# Designing a nanobody against ribonuclease VapC

Target, the bacterial ribonuclease VapC: MPKTLLDTDILSEYLKGHDRNVIRRAADYARRHGVFTFTSVTVHEIAYGLELKDAPAQLQKALLWLNQNEEITPTAADYLQAATIKATARKQGSIVELPDCLIAAVAIRLGLPLATGNTEDFQAIQRTAVALHIENWRNP

Starting nanobody (VHH): EVQLVESGGGLVQAGGSLRLSCVASGITDDLFWMAWYRQPPGNERDWVATINDFGINYADSVKGRFTVSRDNAKNTLYLQMNSLEPEDTATYYCWDGWRDIWGQGTLVTVSS

Modelled complex:
């Protein structure tokens, strides 16, 4: 199992603990790699969701745990690549949002496969960028 | 070898309460990722609740009625079930998510 970039959907599910397939794969991954890898975009989205739920104790625990892992901050180059991805997808008839485009740009720059349960949006991104490999951790 | 054993199931009237226990044996680490699932007769296994280091999460159908707790000194996971309804009738399983290990289950029957 190679080093893998986790998207927000997968990491949020890992924190929630509901999807058995995600938890099992995440546990196997953590035993081999020691830490998870994700972007600052994902940290933002998890924090936003917990703020929206008024769950400050859960938020504090989540942020402390996230800080023990590998957080990748998108670069200016990642934003420019995300703009190209977003524009190309739009010209091909697909609407993809900036967070997903940024996560994809980071995965491409680092040469990492992307773990996601939201394959539809990332498949639209794949059609714009040949180097993105997707794994669906919600599958058995 | 790590094993999970559920207990505390039985027959109870609607509105009653039960406390289920899940004892882990053969482990040297803390219980990190634990969950309760239930399988109603003739149905698939449904998620009930998860306890981990980030908090406790419940299925909507049991919120406010069920409470999960754990005692790491005893390697035991608990499920306190209050205000039981006939639709809570199921075999209840504990699951260690970190090790992907299931208990054998304990039957809960809620009569009207």
């Amino acid at each position: 199992m190679p080093k893998t970039l986790l998207d927000t959907d997968i990491l949020s599910e890992y924190l929630k603990g509901h999807d058995r397939n995600v938890i099992r794969r995440a546990a196997d991954y953590a035993r081999r790699h020691g830490v998870f890898t994700f972007t600052s975009v994902t940290v933002h989205e998890i924090a936003y969701g917990l703020e929206l739920k008024d769950a400050p104790a859960q938020l504090q625990k989540a942020l402390l745990w996230l800080n023990q892992n590998e957080e990748i901050t998108p670069t200016a180059a990642d934003y420019l690549q995300a703009a190209t991805i977003k524009a190309t997808a739009r010209k091909q008839g697909s609407i993809v949002e900036l967070p997903d485009c940024l996560i994809a740009a980071v995965a491409i720059r680092l040469g990492l496969p992307l773990a996601t349960g939201n394959t539809e949006d990332f498949q639209a991104i794949q059609r714009t960028a040949v180097a993105l490999h997707i794994e669906n951790w919600r599958n058995p | 070898e790590v094993q999970l054993v559920e207990s505390g199931g039985g027959l109870v009237q609607a509105g009653g309460s039960l406390r289920l226990s899940c004892v882990a044996s053969g482990i040297t680490d803390d219980l990190f990722w634990m969950a309760w699932y239930r399988q109603p007769p003739g149905n698939e296994r449904d998620w009930v609740a998860t306890i981990n280091d980030f908090g406790i999460n419940y299925a909507d159908s049991v919120k406010g009625r069920f409470t999960v707790s754990r005692d790491n000194a005893k390697n035991t996971l608990y499920l306190q079930m209050n205000s039981l309804e006939p639709e809570d009738t199921a075999t209840y399983y504990c699951w260690d998510g970190w090790r992907d290990i299931w208990g054998q289950g304990t039957l809960v029957t809620v009569s009207s």

The site centered on target residues Y14 and L15 at the end of a helix, K16 just after them, and the loop residues G17 and H18. Helical R20, I23, R24, A27 and R31 lay to one side, and W65 to the other. Nanobody residues are numbered sequentially along the chain.

All structures and outcomes here were computed, so they describe predicted binding and were not measured. Each variant was built on and compared with the template, the best design up to that point.

## 1. F54S/D100H

When F54S/D100H was introduced into the starting design, predicted binding was greatly weakened. The binder's F54, in CDR2, had rested against target Y14, L15 and W65, while D100, in CDR3, formed a salt bridge with R20 and touched R24. The variant could not be placed reliably. Losing a hydrophobic ring, a negative charge, or both could explain this.

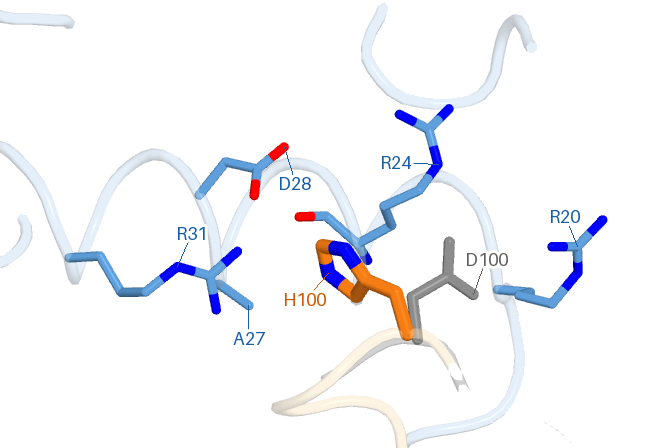
D100H laid onto the template's pose near R20 and R24, with the old side chain gray, the new one orange and target residues blue. Each close-up shows one of several predicted models, with close polar atoms joined by dashes; the text follows the consensus of the predictions, so the two can differ.

## 2. W33Y/W98F

It seemed that W33Y/W98F was inconsequential for predicted binding, and the template stayed. In CDR1, Y33 kept the tryptophan's contacts with target Y14 and I23, reached G17, and hydrogen-bonded to the Y14 backbone. In CDR3, W98 had touched A27 and made a backbone hydrogen bond to R31, whereas F98 leaned on Y14. Gains and losses may have balanced.

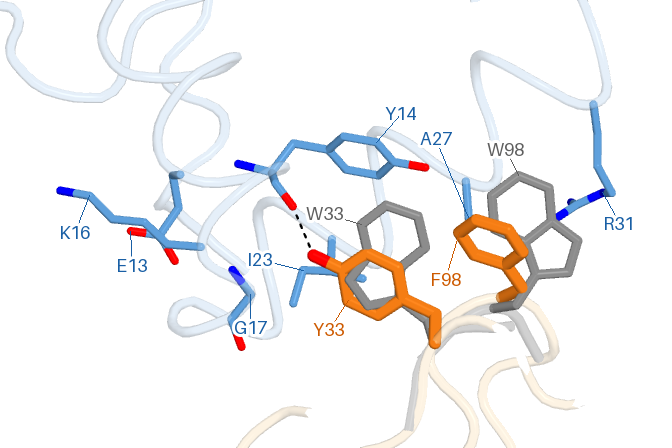
W33Y/W98F among target Y14, G17, I23, A27 and R31.

## 3. N52R/F54S

Introducing N52R/F54S sharply lowered the predicted affinity, leaving no trustworthy pose. In CDR2, N52 had hydrogen-bonded to the target's L15 backbone. Arginine probably suited that short reach poorly, especially near the positive K16, but the F54 ring was also gone, so the effects could not be separated.

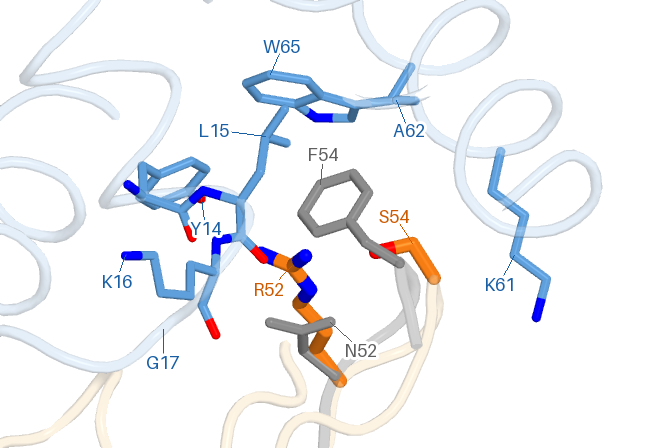
N52R/F54S laid onto the template's pose near Y14, L15, K16 and W65.

## 4. F32D/W33Y

With mutant F32D/W33Y, predicted binding was greatly enhanced, and this became the template. Y33 again hydrogen-bonded to the target's Y14 backbone and nestled against Y14, G17 and I23. Elsewhere, framework W47 gained a hydrogen bond to the G17 backbone, and W98 reached A30.

CDR1 position 32 made no lasting contact as either residue. Aspartate might have complemented the positively charged site from a distance or altered the loop, but neither mutation was tested alone.

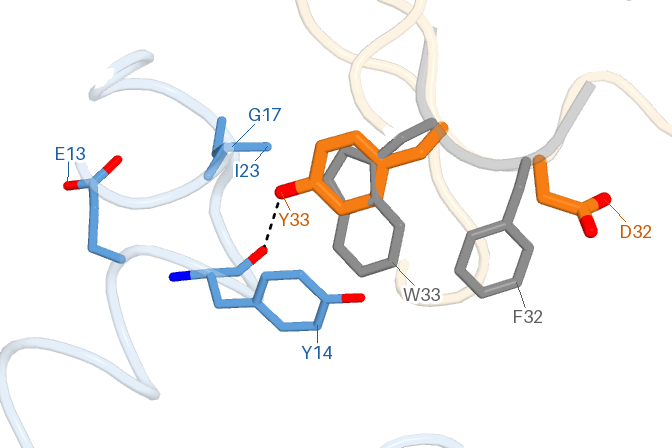
F32D/W33Y near target Y14, G17 and I23.

## 5. Y33D/F54D

When Y33D/F54D was introduced, modelled binding was severely weakened and no dependable pose emerged. Both binder rings had touched target Y14, with Y33 also covering I23 and F54 covering L15 and W65. Short, charged aspartates were probably poor partners for these nonpolar surfaces, despite the basic residues nearby.

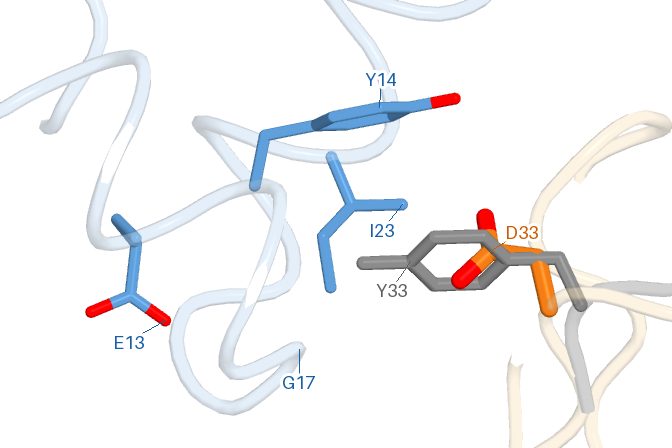
Y33D laid onto the template's pose near Y14, G17 and I23.

## 6. D53S/W98F

It appeared that D53S/W98F was favorable to predicted binding, and both mutations were carried into the new template. CDR2 position 53 only grazed target K61, before and after. F98 kept the contact with Y14 but gave up those W98 had made with A27, A30 and R31.

The contacts did not explain the gain. W98F had also been part of the neutral variant 2, so the benefit could have come from S53 or from the combination.

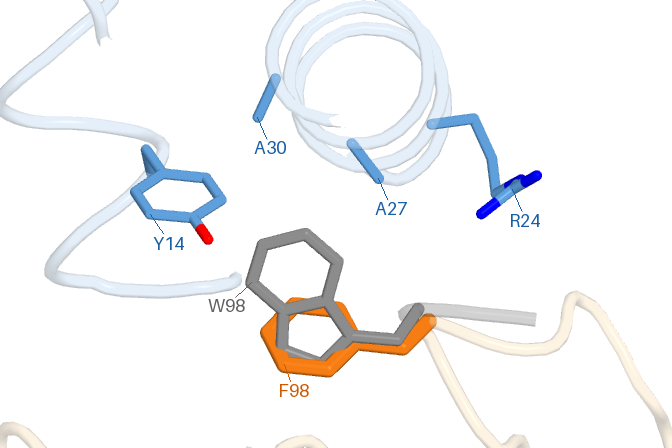
W98F near target Y14, A27 and A30.

## 7. Y33F/S53G

Introducing Y33F/S53G greatly lowered the computed affinity. F33 still lay against target Y14, G17 and I23, but without a hydroxyl it lost the hydrogen bond to the Y14 backbone. The bond from binder W47 to G17 disappeared too. This suggested a role for the tyrosine hydroxyl, although G53, still only brushing K61, may have loosened CDR2.

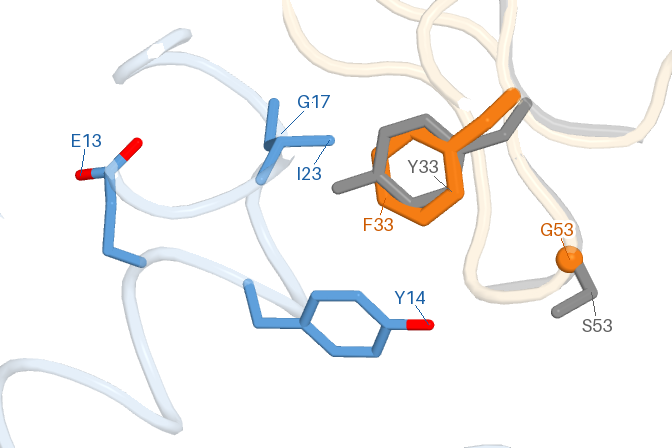
Y33F/S53G with target Y14, G17 and I23.

## 8. T50Q/N57W

For mutant T50Q/N57W, predicted binding was strongly diminished, and the binder's position became uncertain. In CDR2, T50 had hydrogen-bonded to the backbone of target G17, and N57 to that of K16, each also fitting against its partner. Such close approaches to the main chain likely left little room for longer or bulkier side chains.

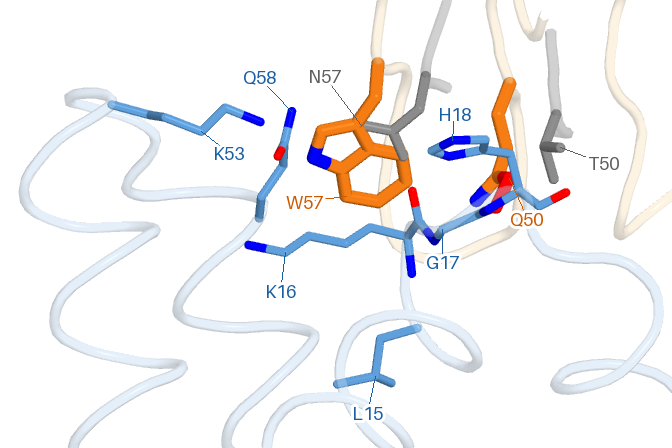
T50Q/N57W near target K16, G17 and H18.

## 9. F54W/W95Y

When F54W/W95Y was introduced, predicted binding was much weakened. W54 kept target L15 and W65 and reached Q58, K61 and A62, but left Y14. In CDR3, W95 had spanned R20, I23 and R24, while Y95 met only R20.

Binder F98 also moved from Y14 to A27, W47 lost touch with K16, and N57 lost its hydrogen bond to the K16 backbone. The new peripheral contacts apparently could not repay losses at the center.

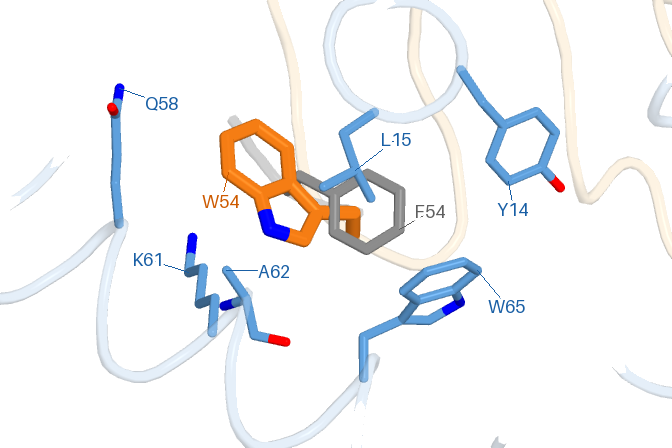
F54W among target Y14, L15, Q58, K61, A62 and W65.

## 10. Y33V/S53D

It seemed that Y33V/S53D was highly unfavorable to predicted binding, with no convincing pose. Valine offered neither the ring that had covered target Y14 and I23 nor the hydroxyl. Since D53 had been tolerated in earlier templates, Y33V was the likelier cause.

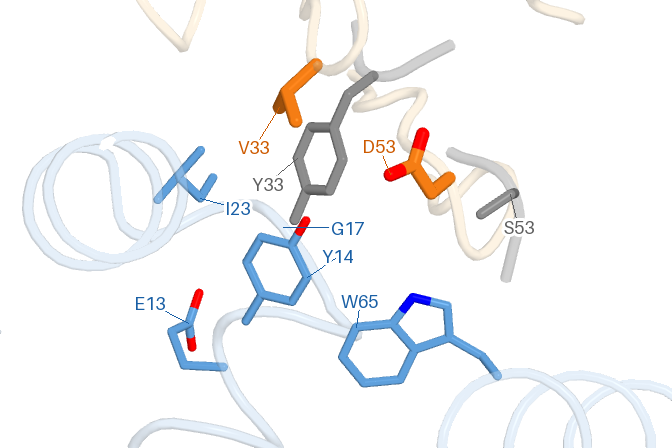
Y33V/S53D with target Y14, G17, I23 and W65.

## 11. N57Y/F98W

Introducing N57Y/F98W steeply lowered the expected affinity, and the complex could not be modelled reliably. F98 had touched target Y14, but so had W98 in the previous template. Suspicion therefore fell more on N57Y, which replaced the small amide bonded to the K16 backbone with a bulky ring.

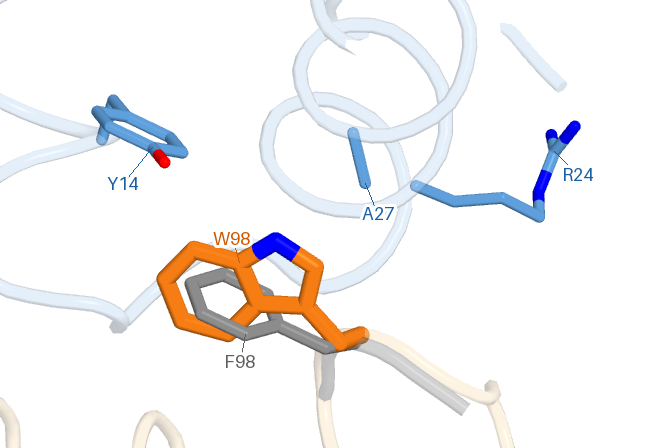
F98W near target Y14, R24 and A27.

## 12. N52F/W95K

With mutant N52F/W95K, modelled binding was greatly diminished and no clear pose remained. Phenylalanine could not reproduce the side-chain hydrogen bond from N52 to the target's L15 backbone. Lysine replaced the broad ring lying across R20, I23 and R24 with a positive charge that the arginines would probably repel.

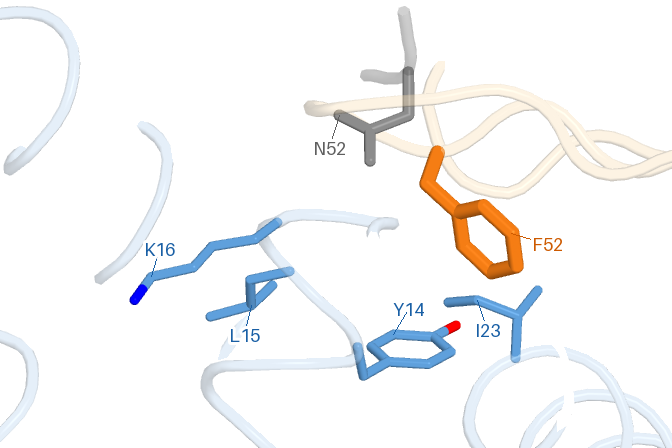
N52F near target Y14, L15 and K16.

## 13. F98E/D100S

When F98E/D100S was introduced, predicted binding was far weaker. E98 left target Y14 and only skimmed A27 and R31. In this template D100 formed its salt bridge with R24, and S100 made no persistent contact. Binder W95 also lost R24, and W47 its hydrogen bond to G17. Moving the negative charge along CDR3 apparently did not replace the original ring and ion pair.

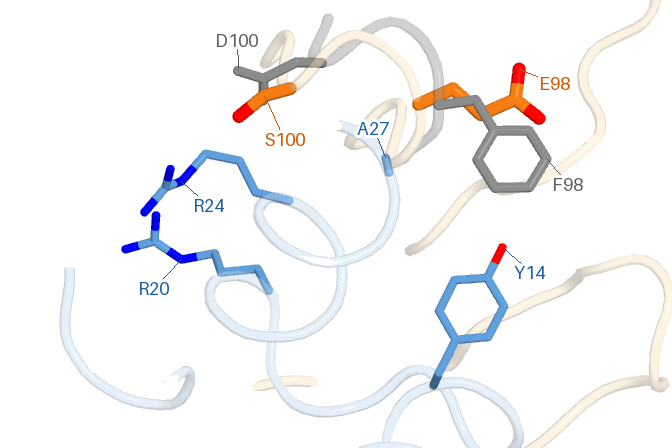
F98E/D100S near target Y14, R20, R24 and A27.

## 14. F54L/D100F

It appeared that F54L/D100F was very unfavorable to predicted binding, and the nanobody adopted a different pose. L54 met target K16 and Q58 instead of Y14, L15 and W65. F100, unable to form the R24 salt bridge, lay against A30, G34, V35, F36 and W65. These contacts belonged to another arrangement and did not add to the original interface.

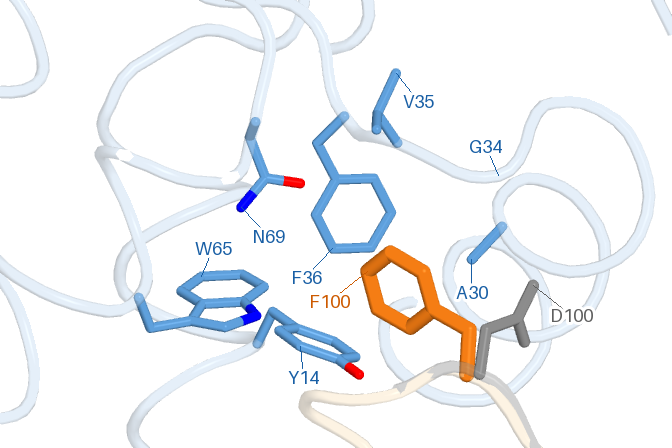
D100F near target A30, V35, F36 and W65, with the old binder laid onto the new pose.

## 15. G55L/G97L

Introducing G55L/G97L greatly lowered the predicted affinity, with no credible placement. G55 in CDR2 had made no regular target contact, and G97 in CDR3 only brushed I23, so lost contacts explained little. The glycines may have allowed turns or close approaches that leucine could not.

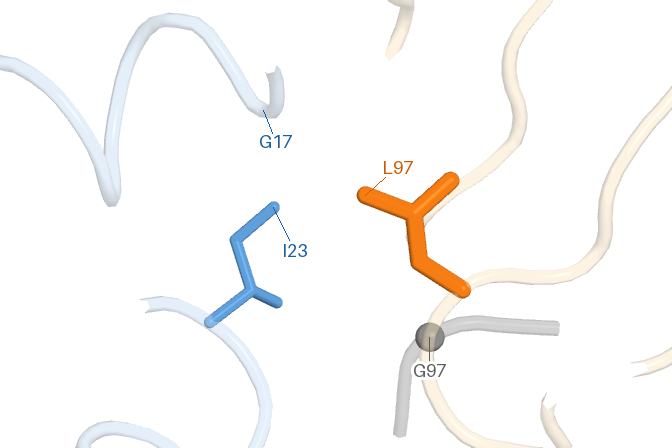
G97L near target G17 and I23.

## 16. F54Y/F98D

For mutant F54Y/F98D, computed binding was strongly diminished. Y54 retained target Y14, L15 and W65 and added a hydrogen bond to W65. D98 lost Y14 and made a backbone hydrogen bond to R31 instead. Losing the ring at position 98 was the more evident cost, though burying a hydroxyl at 54 may also have contributed.

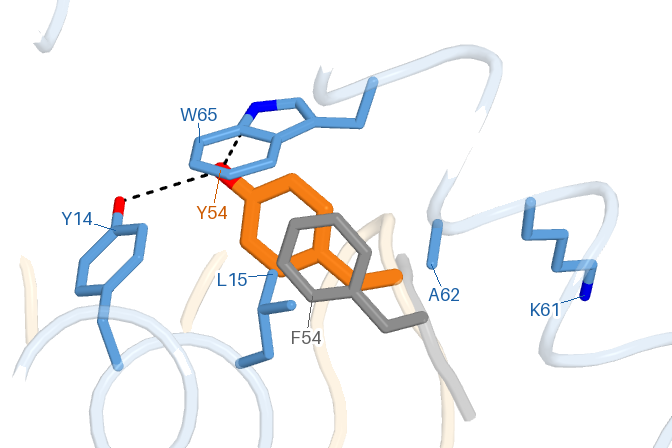
F54Y near target Y14, L15 and W65.

## 17. F54E/N57D

When F54E/N57D was introduced, predicted binding was severely weakened and the pose was left unresolved. Glutamate put a charge where the binder had faced nonpolar L15 and W65. Aspartate kept the size of N57 but could not donate a side-chain hydrogen bond, which may have mattered at the target's K16 backbone.

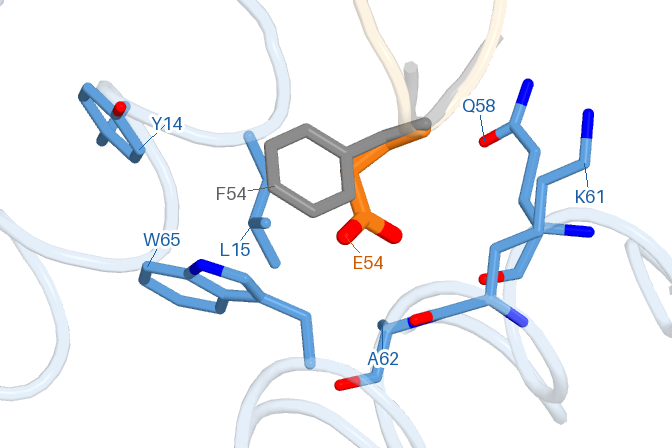
F54E laid onto the template's pose near Y14, L15 and W65.

## 18. Y33G/F98W

It seemed that Y33G/F98W was strongly unfavorable to predicted binding, and no reliable pose was found. Glycine removed the whole side chain that had joined target Y14, G17 and I23. As W98 had been accommodated earlier, losing Y33 was the more plausible cause.

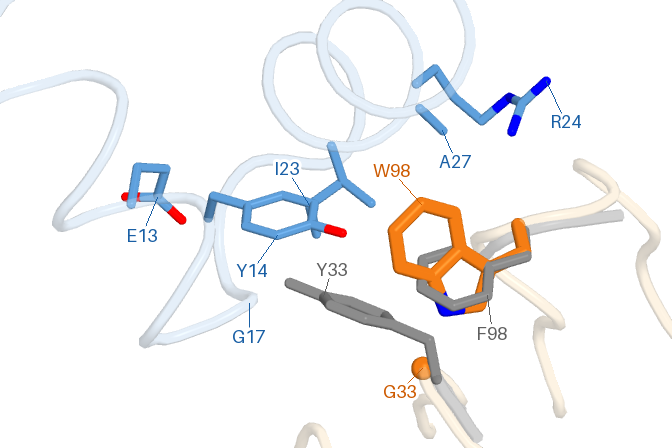
Y33G/F98W laid onto the template's pose near Y14, G17, I23 and A27.

## What the target wants from a binder

The best design was variant 6, which carried F32D/W33Y/D53S/W98F. Its predicted binding was far better than that of the start, with moderate confidence in the modelled interface.

Final sequence: EVQLVESGGGLVQAGGSLRLSCVASGITDDLDYMAWYRQPPGNERDWVATINSFGINYADSVKGRFTVSRDNAKNTLYLQMNSLEPEDTATYYCWDGFRDIWGQGTLVTVSS

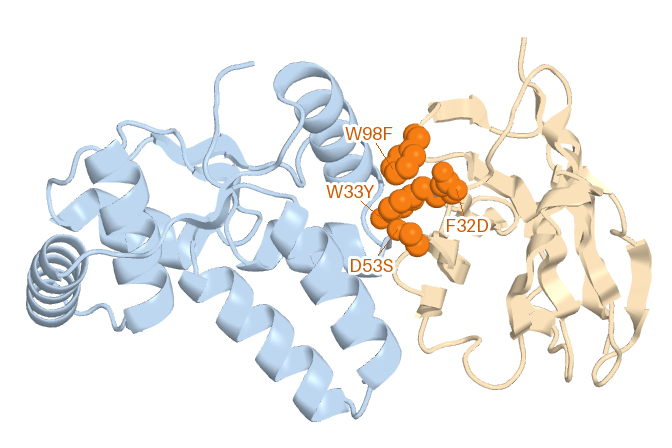
The final complex, with the target pale blue, the binder pale orange and side chains differing from the start as orange spheres.

The predictions favored aromatic binder residues around target Y14: tyrosine at 33, which also bonded to the backbone, phenylalanine at 54 against L15 and W65, and a ring at 98. They favored the small polar T50, N52 and N57 along the backbone from L15 to G17, supported by framework Y37 and W47 at the G17 and H18 loop. Toward the target's R20, I23 and R24, they favored broad tryptophans at 95 and 102 and an acidic D100. D32 and S53 accompanied the gains without a clear contact role.

Because mutations came in pairs, individual preferences remained inferences. The predictions argued against replacing the interface rings with small or charged residues, enlarging the backbone-binding residues, removing the charge at 100, or filling both glycine positions, 55 and 97, with bulky side chains.